The target is a bacterial UspA domain-containing protein.

Target sequence: MNIVVAYRKSHLHTKLLEEAIKQARTSEGTIHLITSLPGGPRQSVEELDESQNALDEAVQIVEKENIPCEAHLLVRGQSSGEDIVQFAQEHDAGLIIIGVEKKSKVGKFIMGSTAQHVVLQADCPVFTVK

Starting binder, a nanobody (both chains are numbered sequentially): QVQLVESGGGPVEAGGSLRLSCAASGRTFNIRAMAWFRQAPGKEREFLSVLSKSGYIHSIADSVKGRFTMSRDPAKITVYLQMNGLKPEDTAVYYCAADSRDDPDETVSLYDMTDWGQGTQVTVSS

Computed backbone of the complex, before any changes:
Amino acid sequence: MNIVVAYRKSHLHTKLLEEAIKQARTSEGTIHLITSLPGGPRQSVEELDESQNALDEAVQIVEKENIPCEAHLLVRGQSSGEDIVQFAQEHDAGLIIIGVEKKSKVGKFIMGSTAQHVVLQADCPVFTVK
Amino acid sequence: QVQLVESGGGPVEAGGSLRLSCAASGRTFNIRAMAWFRQAPGKEREFLSVLSKSGYIHSIADSVKGRFTMSRDPAKITVYLQMNGLKPEDTAVYYCAADSRDDPDETVSLYDMTDWGQGTQVTVSS
């Protein structure tokens, strides 16, 4: 089974990877870590480098657990939500794992536009991490 | 200032291969990135690939992914573009670009490189 993880280095990155590893063990799956950047005229090379470095570090963490893992830096000129859904379709993903931010000020979950798009448009189960 | 000289272009049959080279000279220690672009007739300039000073190579254009590979000569300030499986739609002028800004606080923008080569023509016949 292909497991797609919408990955960025954040306060959730450890939980994202732990859940991905757990799901991959259960399904004997392959983890696809993806970071989607819009590209375009103002895309900085430094942001590309930082994103690739974060993906490389995450791959090392997953591979230490003996789980097959691939990293993908996607810069395809579309929103991150569209990019994630399209990638999952292209790879026949059985699961998408995505982080959602908890708005601590009022204790309410605020789901960003990327997570909303993925939850609503994905063709497979979406597992949210908080 | 940095001078960039492209070579390796020319006519090629569809399905063929070419290897482009870009040699940098001048104040090359200022180079923070080197990149390949192309511009087909009547089209906007298209970003293909960039080598950052951190050593990462990023190839963004889906149209050439898996067919074009950027590389560098570790002994020289030279980058290459290996082009395989060429199609008539790959016909374009191919440009080498570099960012050599003196200001270390300014980021490198993909579409705002400071130094550009004259370009080398690639023509793919059917």

All the structures and binding outcomes here are computed predictions, not measurements.

Round 1. Are p.Ser54Lys and p.Tyr56Asn tolerated without loss of affinity?

Prediction: No, modelled affinity falls. In the starting binder's CDR2 loop, Ser54 hydrogen bonds to target Asp49. Tyr56 lies against Asp49, Gln52 and Asn53 on the same target helix, and hydrogen bonds to Asn53 and Asp56. The variant has no reliable pose, but asparagine may be too short to replace the ring, and lysine too long for the serine's spot. The starting design stays.

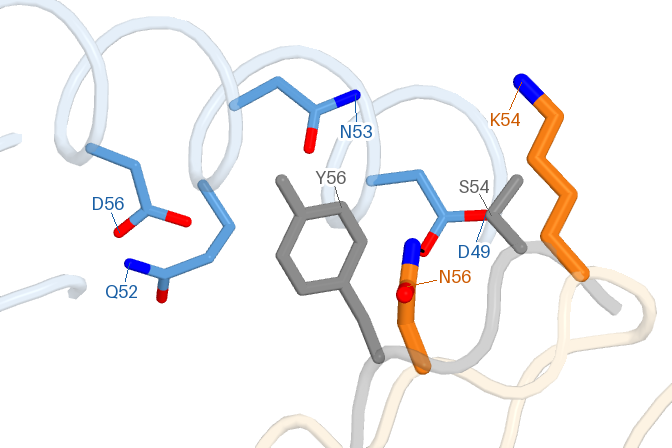
Binder changes p.Ser54Lys and p.Tyr56Asn, with old side chains gray, new ones orange, and target Asp49, Gln52, Asn53 and Asp56 blue. The close-ups each come from a single predicted structure, whose polar contacts are dashed; the text goes by what most predictions agree on, which may be fewer bonds.

Round 2. The pair p.Ser54His and p.Tyr56Asp would impair recognition of the target. True?

Prediction: True, and the expected loss is large. The same CDR2 contacts are at stake, and again the binder cannot be placed with confidence. Aspartate would bring negative charge toward target Asp49 and Asp56, so repulsion is plausible, though the bulkier histidine could also contribute. Neither change is kept.

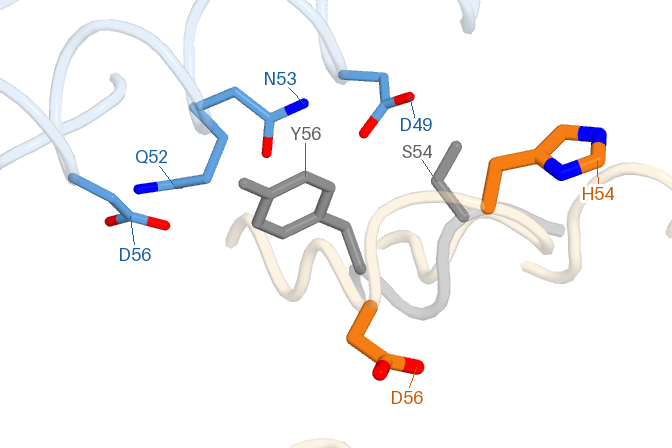
The changes p.Ser54His and p.Tyr56Asp near target Asp49, Gln52, Asn53 and Asp56.

Round 3. Do p.Val108Pro and p.Tyr111Phe help or harm binding?

Prediction: They harm modelled binding. In CDR3, Val108 rests against target Val45 and Glu46 and makes backbone hydrogen bonds with them, while Tyr111 covers target Gly40 and Pro41. Proline has no backbone NH to donate and restricts the loop's shape, making it the likelier culprit, although no dependable pose emerges to check this. The pair is dropped.

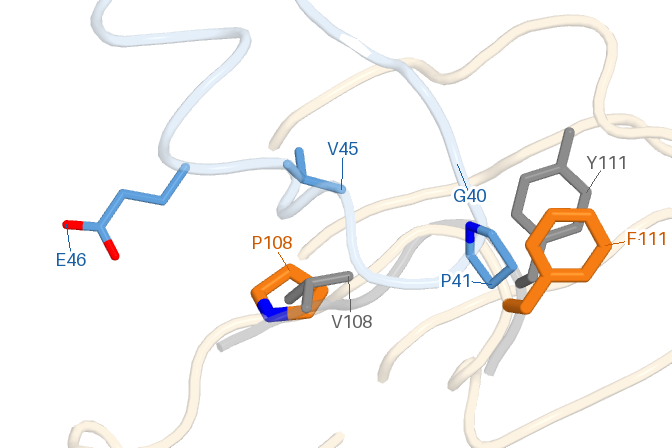
The changes p.Val108Pro and p.Tyr111Phe with target Gly40, Pro41, Val45 and Glu46.

Round 4. Do p.Tyr56Arg and p.Ser109Tyr bring stronger binding than the best design so far?

Prediction: Yes, stronger binding is expected. Arg56 keeps the contact with target Gln52 and the hydrogen bond to Asn53, and forms a salt bridge with Asp56, a natural match for this acidic helix. In CDR3, Ser109's hydrogen bond to the target's Pro41 backbone gives way to a tyrosine lying against Arg42 and Ser44. Binder Thr107 loosens its contact with target Glu46. Either change could drive the gain, and both are carried forward.

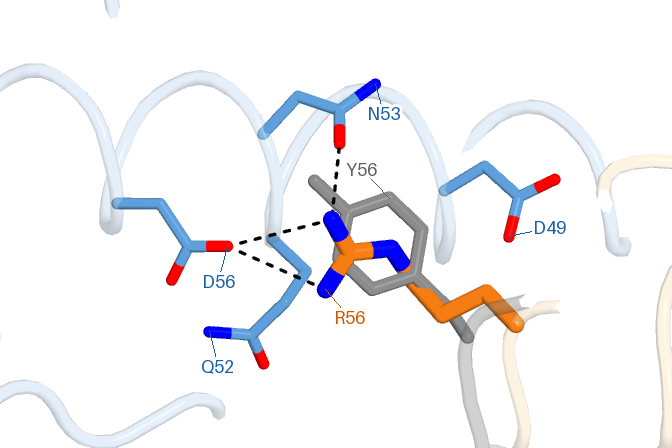
The change p.Tyr56Arg beside target Asp49, Gln52, Asn53 and Asp56.

Round 5. Can the binder take p.His58Tyr and p.Thr114Ser without losing affinity?

Prediction: Yes, and computed affinity even improves. In CDR2, His58 touches target Leu48 and Gln52 and hydrogen bonds to Asp49. Tyrosine keeps all this, adds packing against Asp49 and Leu73, and hydrogen bonds to the Leu48 backbone, although binder Leu110 loses touch with Leu48. Position 114 has no lasting target contact either way, so the longer ring probably accounts for the gain. Both changes join the best design so far.

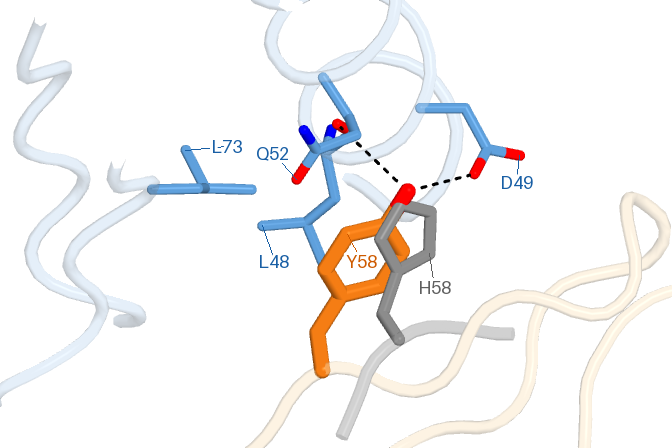
The change p.His58Tyr among target Leu48, Asp49, Gln52 and Leu73.

Round 6. Making p.Ser59Asp and p.Tyr111Val would impair recognition. True?

Prediction: True, modelled recognition weakens. Ser59 in CDR2 only grazes target Val75, and aspartate makes no stable contact. Val111 still meets target Pro41 but loses the tyrosine's contact with Gly40. Binder Ile60 gains a contact with target Leu48, evidently too little to compensate. The cost could lie in the added charge or the reduced packing, and neither change is kept.

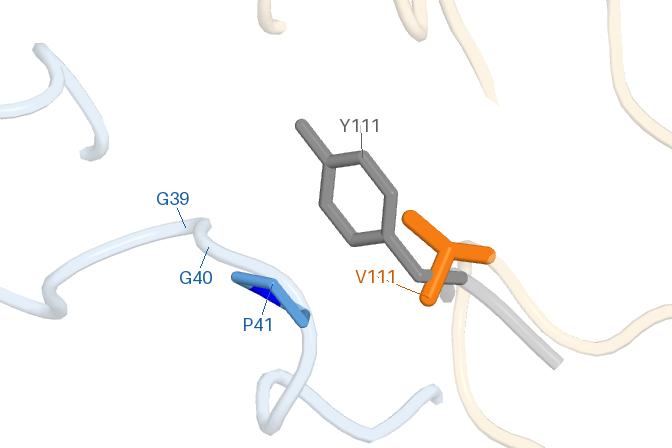
The change p.Tyr111Val beside target Gly39, Gly40 and Pro41.

Round 7. Plainly, do p.Tyr58Asp and p.Leu110Lys help or harm?

Prediction: They harm predicted binding severely. Tyr58's broad contact with the target helix and Leu73 is exchanged for a short, negative side chain near target Asp49. Leu110, which lies against target Gln43 and pairs with its backbone, becomes charged too. With no trustworthy pose, lost packing and repulsion are only likely explanations. Both changes are discarded.

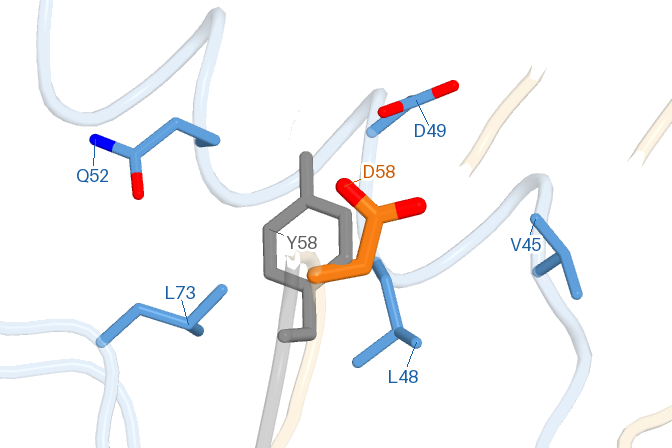
The p.Tyr58Asp variant laid onto the earlier design's pose, with target Val45, Leu48, Asp49, Gln52 and Leu73.

Round 8. Do p.Ile57Thr and p.Thr107Pro give stronger binding than the best design so far?

Prediction: No, expected binding is about the same. Position 57 in CDR2 has no persistent target contact with either residue, and Pro107 skims target Ser44 and Glu46 just as threonine does. Binder Tyr111 loses its packing on target Pro41 without evident cost. Proline seems acceptable at this peripheral CDR3 position, but the pair is not adopted.

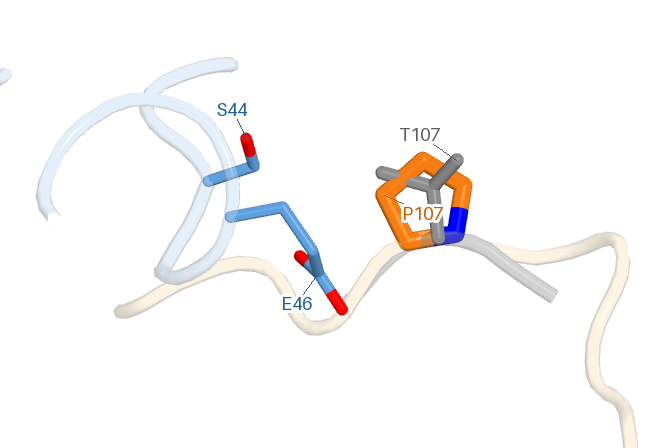
The change p.Thr107Pro next to target Ser44 and Glu46.

Round 9. Are p.Ala33Phe, p.Ser54Phe, p.Tyr58Phe and p.Ser59Phe tolerated without loss of affinity?

Prediction: No, computed affinity drops sharply. Phe33 in CDR1 touches target Val45 as alanine does, Phe58 still lies along the helix, and Phe59 reaches target Leu48, Leu73 and Val75. But binder positions 52, 54 and 58 all lose their hydrogen bonds to target Asp49, and position 58 also loses its bond to the Leu48 backbone. Extra hydrophobic contact apparently cannot pay for stripping a carboxylate of its partners. All four are dropped.

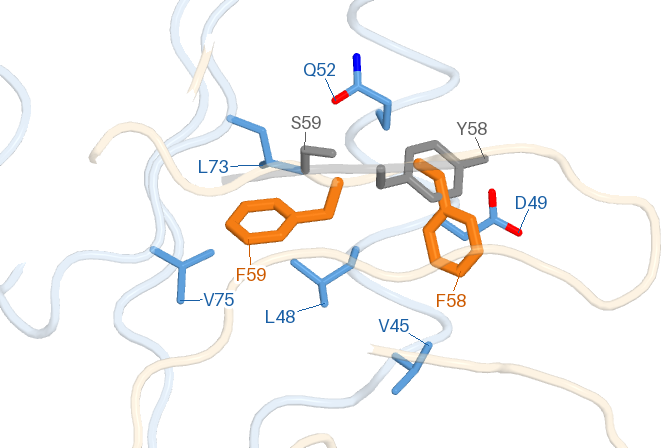
The changes p.Tyr58Phe and p.Ser59Phe, with the old binder laid onto the new pose, near target Val45, Leu48, Asp49, Gln52, Leu73 and Val75.

Round 10. Together, p.Val50Thr, p.Arg56Phe, p.Tyr58Arg and p.Glu106Arg would impair recognition. True?

Prediction: True, predicted recognition suffers badly. The binder shifts on the target. Phe56 holds no stable contact, so the salt bridge to target Asp56 is gone, and Arg58 merely brushes Asp49 and Gln52. Thr50 stays marginal, and Arg106 loses the glutamate's faint contact with target Glu46. Binder Ser52 and Ser54 both release Asp49, and new contacts from binder Phe47 and Ser59 seem a poor substitute. None of the changes is kept.

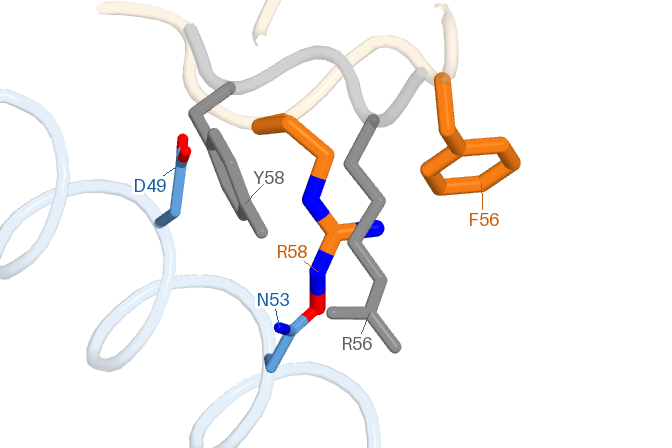
The changes p.Arg56Phe and p.Tyr58Arg, with the old binder laid onto the new pose, near target Asp49 and Asn53.

Round 11. Do p.Asn30Ser and p.Tyr109Trp help binding or harm it?

Prediction: Neither, really, as modelled binding holds steady. Position 30 in CDR1 has no regular target contact before or after. Trp109 keeps the tyrosine's contacts with target Arg42 and Ser44 and adds Gln43, suggesting that either large ring can serve against this loop. The best design so far keeps Asn30 and Tyr109.

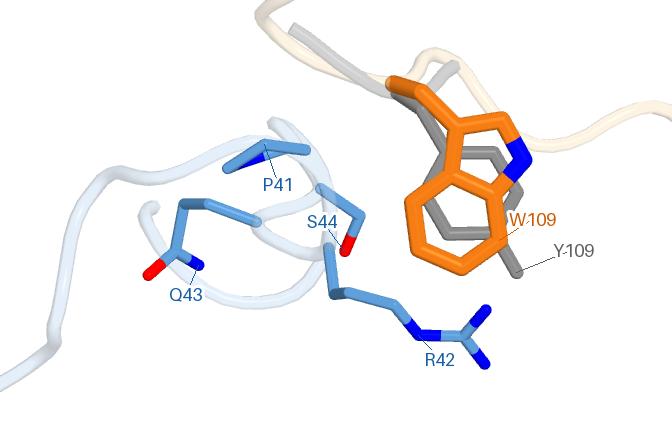
The change p.Tyr109Trp along target Pro41, Arg42, Gln43 and Ser44.

Round 12. Does combining p.Tyr109Thr and p.Tyr111Glu strengthen binding over the best design so far?

Prediction: No, binding is expected to weaken. Glu111 gives up contact with target Gly40 but forms a salt bridge with Arg42, and both it and binder Leu110 gain backbone hydrogen bonds with Pro41. Thr109, however, touches only Arg42 and loses Ser44. Losing the ring at 109 may outweigh the new polar contacts, though the two effects cannot be separated. The pair is set aside.

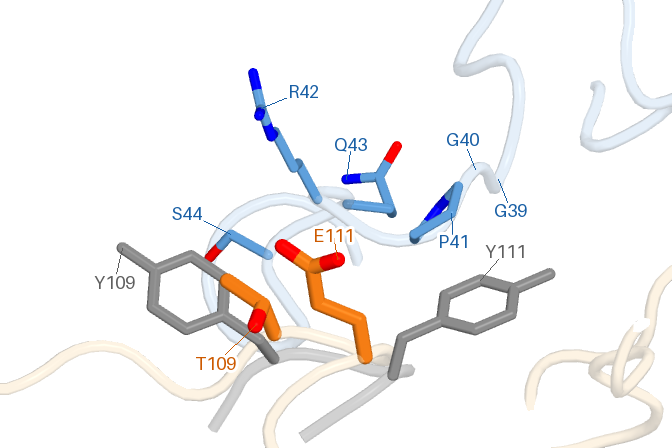
The changes p.Tyr109Thr and p.Tyr111Glu along target residues Gly39 to Ser44.

Round 13. Does affinity survive p.Ser52Gly, p.Tyr58Phe, p.Leu110Asn and p.Tyr111Asn?

Prediction: No, the modelled loss is large. The CDR2 changes remove hydroxyls that bond to target Asp49, while the CDR3 changes replace side chains resting on target Gly40, Pro41 and Gln43. Both halves of the interface may be weakened at once, but there is no credible pose to show it. All four are left behind.

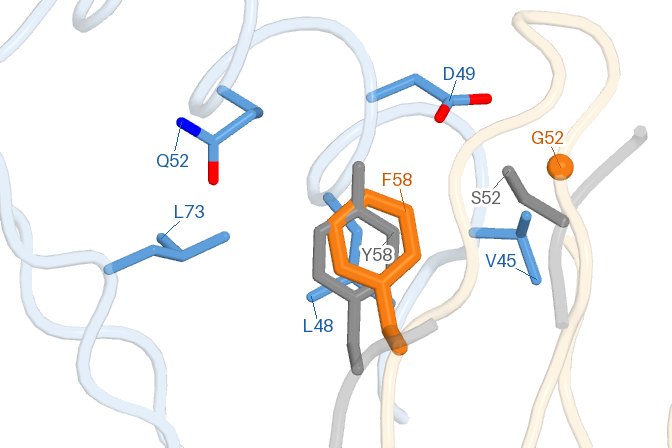
The changes p.Ser52Gly and p.Tyr58Phe with target Val45, Leu48, Asp49, Gln52 and Leu73.

Round 14. The set p.Val50Ile, p.Ser52Leu, p.Ser54Asn and p.Arg56Glu would impair recognition. True?

Prediction: True, computed recognition is far poorer. Val50 only skirts target Val45 and Leu48, but both serines bond to Asp49, and Arg56 pairs with target Asp56. Leucine cannot replace a hydroxyl, and glutamate would put like charges together. These are inferences, since the variant's placement is uncertain. The best design so far stands.

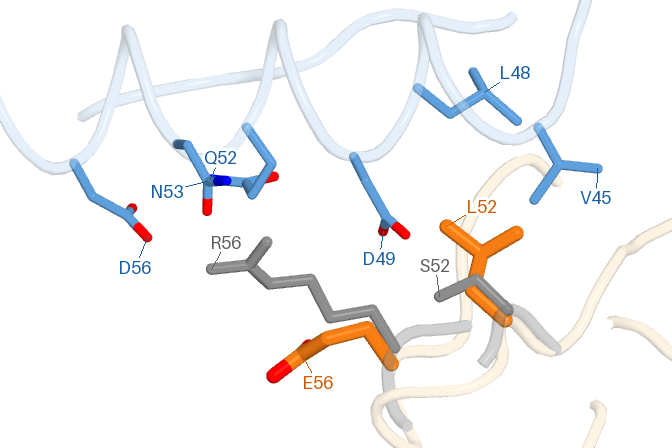
The variant with p.Ser52Leu and p.Arg56Glu laid onto the earlier design's pose, with target Val45, Leu48, Asp49, Gln52, Asn53 and Asp56.

Round 15. Do p.Tyr58Phe and p.Tyr109Gln help or harm?

Prediction: They harm expected binding. Phe58 keeps the packing against target Leu48, Asp49, Gln52 and Leu73 but loses the hydrogen bonds to Asp49 and the Leu48 backbone. Gln109 only grazes the target loop from Pro41 to Ser44, while binder Thr107 regains contact with target Glu46. The missing hydroxyl at 58 and the missing ring at 109 could each matter, and both tyrosines stay.

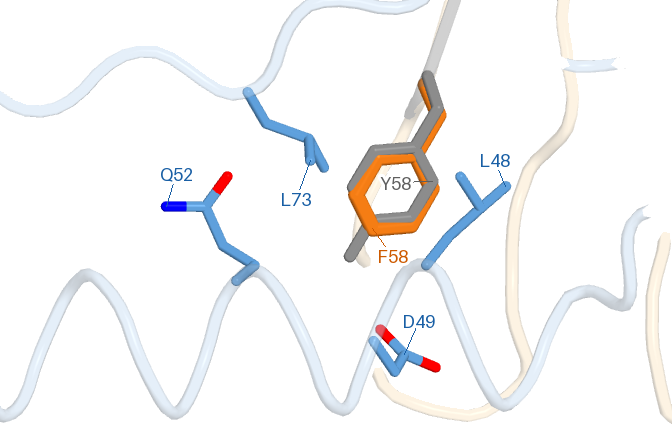
The change p.Tyr58Phe among target Leu48, Asp49, Gln52 and Leu73.

Round 16. Do p.Arg56Phe and p.Tyr109His bind the target more strongly than the best design so far?

Prediction: No, modelled binding weakens. Phe56 lies against target Gln52 and Asn53 but forms neither arginine's hydrogen bond nor its salt bridge. His109 makes only glancing contact with the target loop, perhaps because its ring is smaller. Binder Tyr58 gains a bond to the target's Asp49 backbone and Thr107 settles against Ser44, apparently without making up the loss. Neither change is kept.

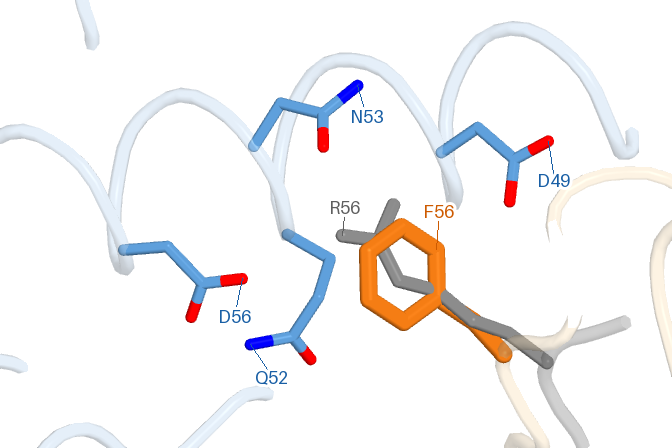
The change p.Arg56Phe beside target Asp49, Gln52, Asn53 and Asp56.

Round 17. Are p.Val50Trp and p.Val108Leu tolerated with affinity intact?

Prediction: No, predicted affinity falls steeply. Both valines sit near target Val45, with Val50 barely reaching it and Val108 pressed against it and bonded to its backbone. Enlarging both may crowd the start of the target helix, but no convincing pose is available to confirm that. The valines remain.

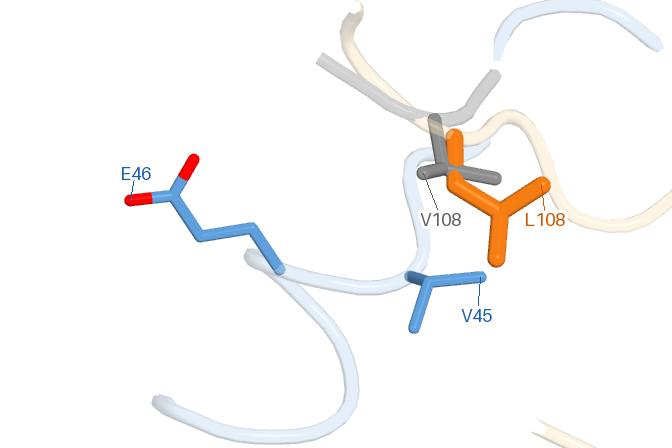
The change p.Val108Leu beside target Val45 and Glu46.

Round 18. The set p.Glu106Arg, p.Thr107Pro, p.Tyr111Gly and p.Met113Trp would impair recognition. True?

Prediction: Not true, recognition is expected to improve. In CDR3, Gly111 trades the tyrosine's packing for a backbone hydrogen bond with target Pro41. Arg106 and Pro107 remain as marginal as the residues they replace, and Trp113 loses methionine's faint contact with target Val45. Binder Tyr58 adds a bond to the target's Asp49 backbone. Glycine may let the loop settle closer, and arginine may suit nearby target Glu46 better than glutamate does, but the contacts cannot assign the credit. All four are carried forward.

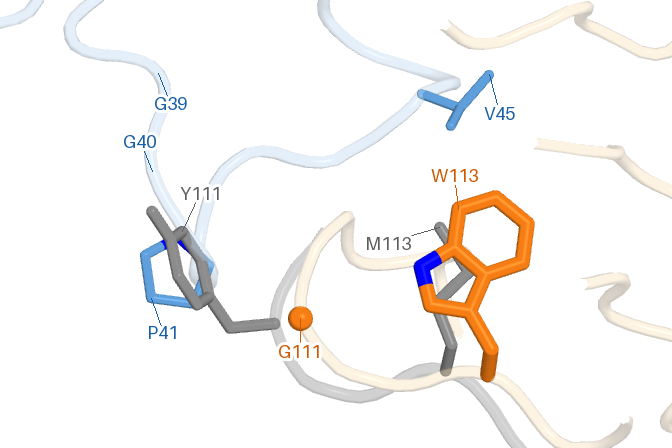
The changes p.Tyr111Gly and p.Met113Trp with target Gly39, Gly40, Pro41 and Val45.

This is the best design overall. It combines the changes from rounds 4, 5 and 18, has a confidently modelled interface, and is predicted to bind far better than the starting nanobody.

Final sequence: QVQLVESGGGPVEAGGSLRLSCAASGRTFNIRAMAWFRQAPGKEREFLSVLSKSGRIYSIADSVKGRFTMSRDPAKITVYLQMNGLKPEDTAVYYCAADSRDDPDRPVYLGDWSDWGQGTQVTVSS

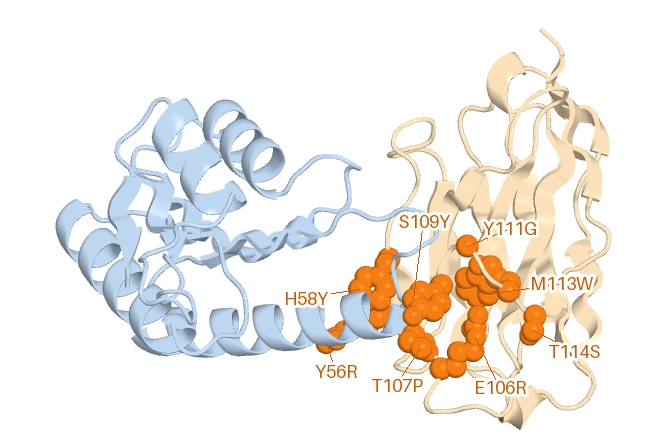
The whole final complex, with the target pale blue, the binder pale orange, and side chains that differ from the start as orange spheres.

What does this target want from a binder? Along its acidic helix, the predictions favor a CDR2 rich in hydrogen bond donors. Small serines at 52 and 54 bond to target Asp49, and the long, positive Arg56 reaches target Asn53 and Asp56. Tyr58 supplies both a ring to cover target Leu48, Gln52 and Leu73 and a hydroxyl for further hydrogen bonds.

Along the target's stretch from Pro41 to Glu46, the predictions favor a CDR3 that pairs backbone to backbone, through a compact Val108, Leu110 and Gly111, with a large aromatic residue, tyrosine or tryptophan, at 109. Glycine at 111 is supported only in combination with its three companion changes.

The predictions argue against acidic or purely hydrophobic residues at binder positions 56 and 58, bulky replacements for the serines, proline at 108, extra bulk at 50 and 108 together, and smaller polar residues at 109. Since every round changes several residues, these preferences are inferred from combinations, and the most consistent is to keep target Asp49 supplied with hydrogen bond partners.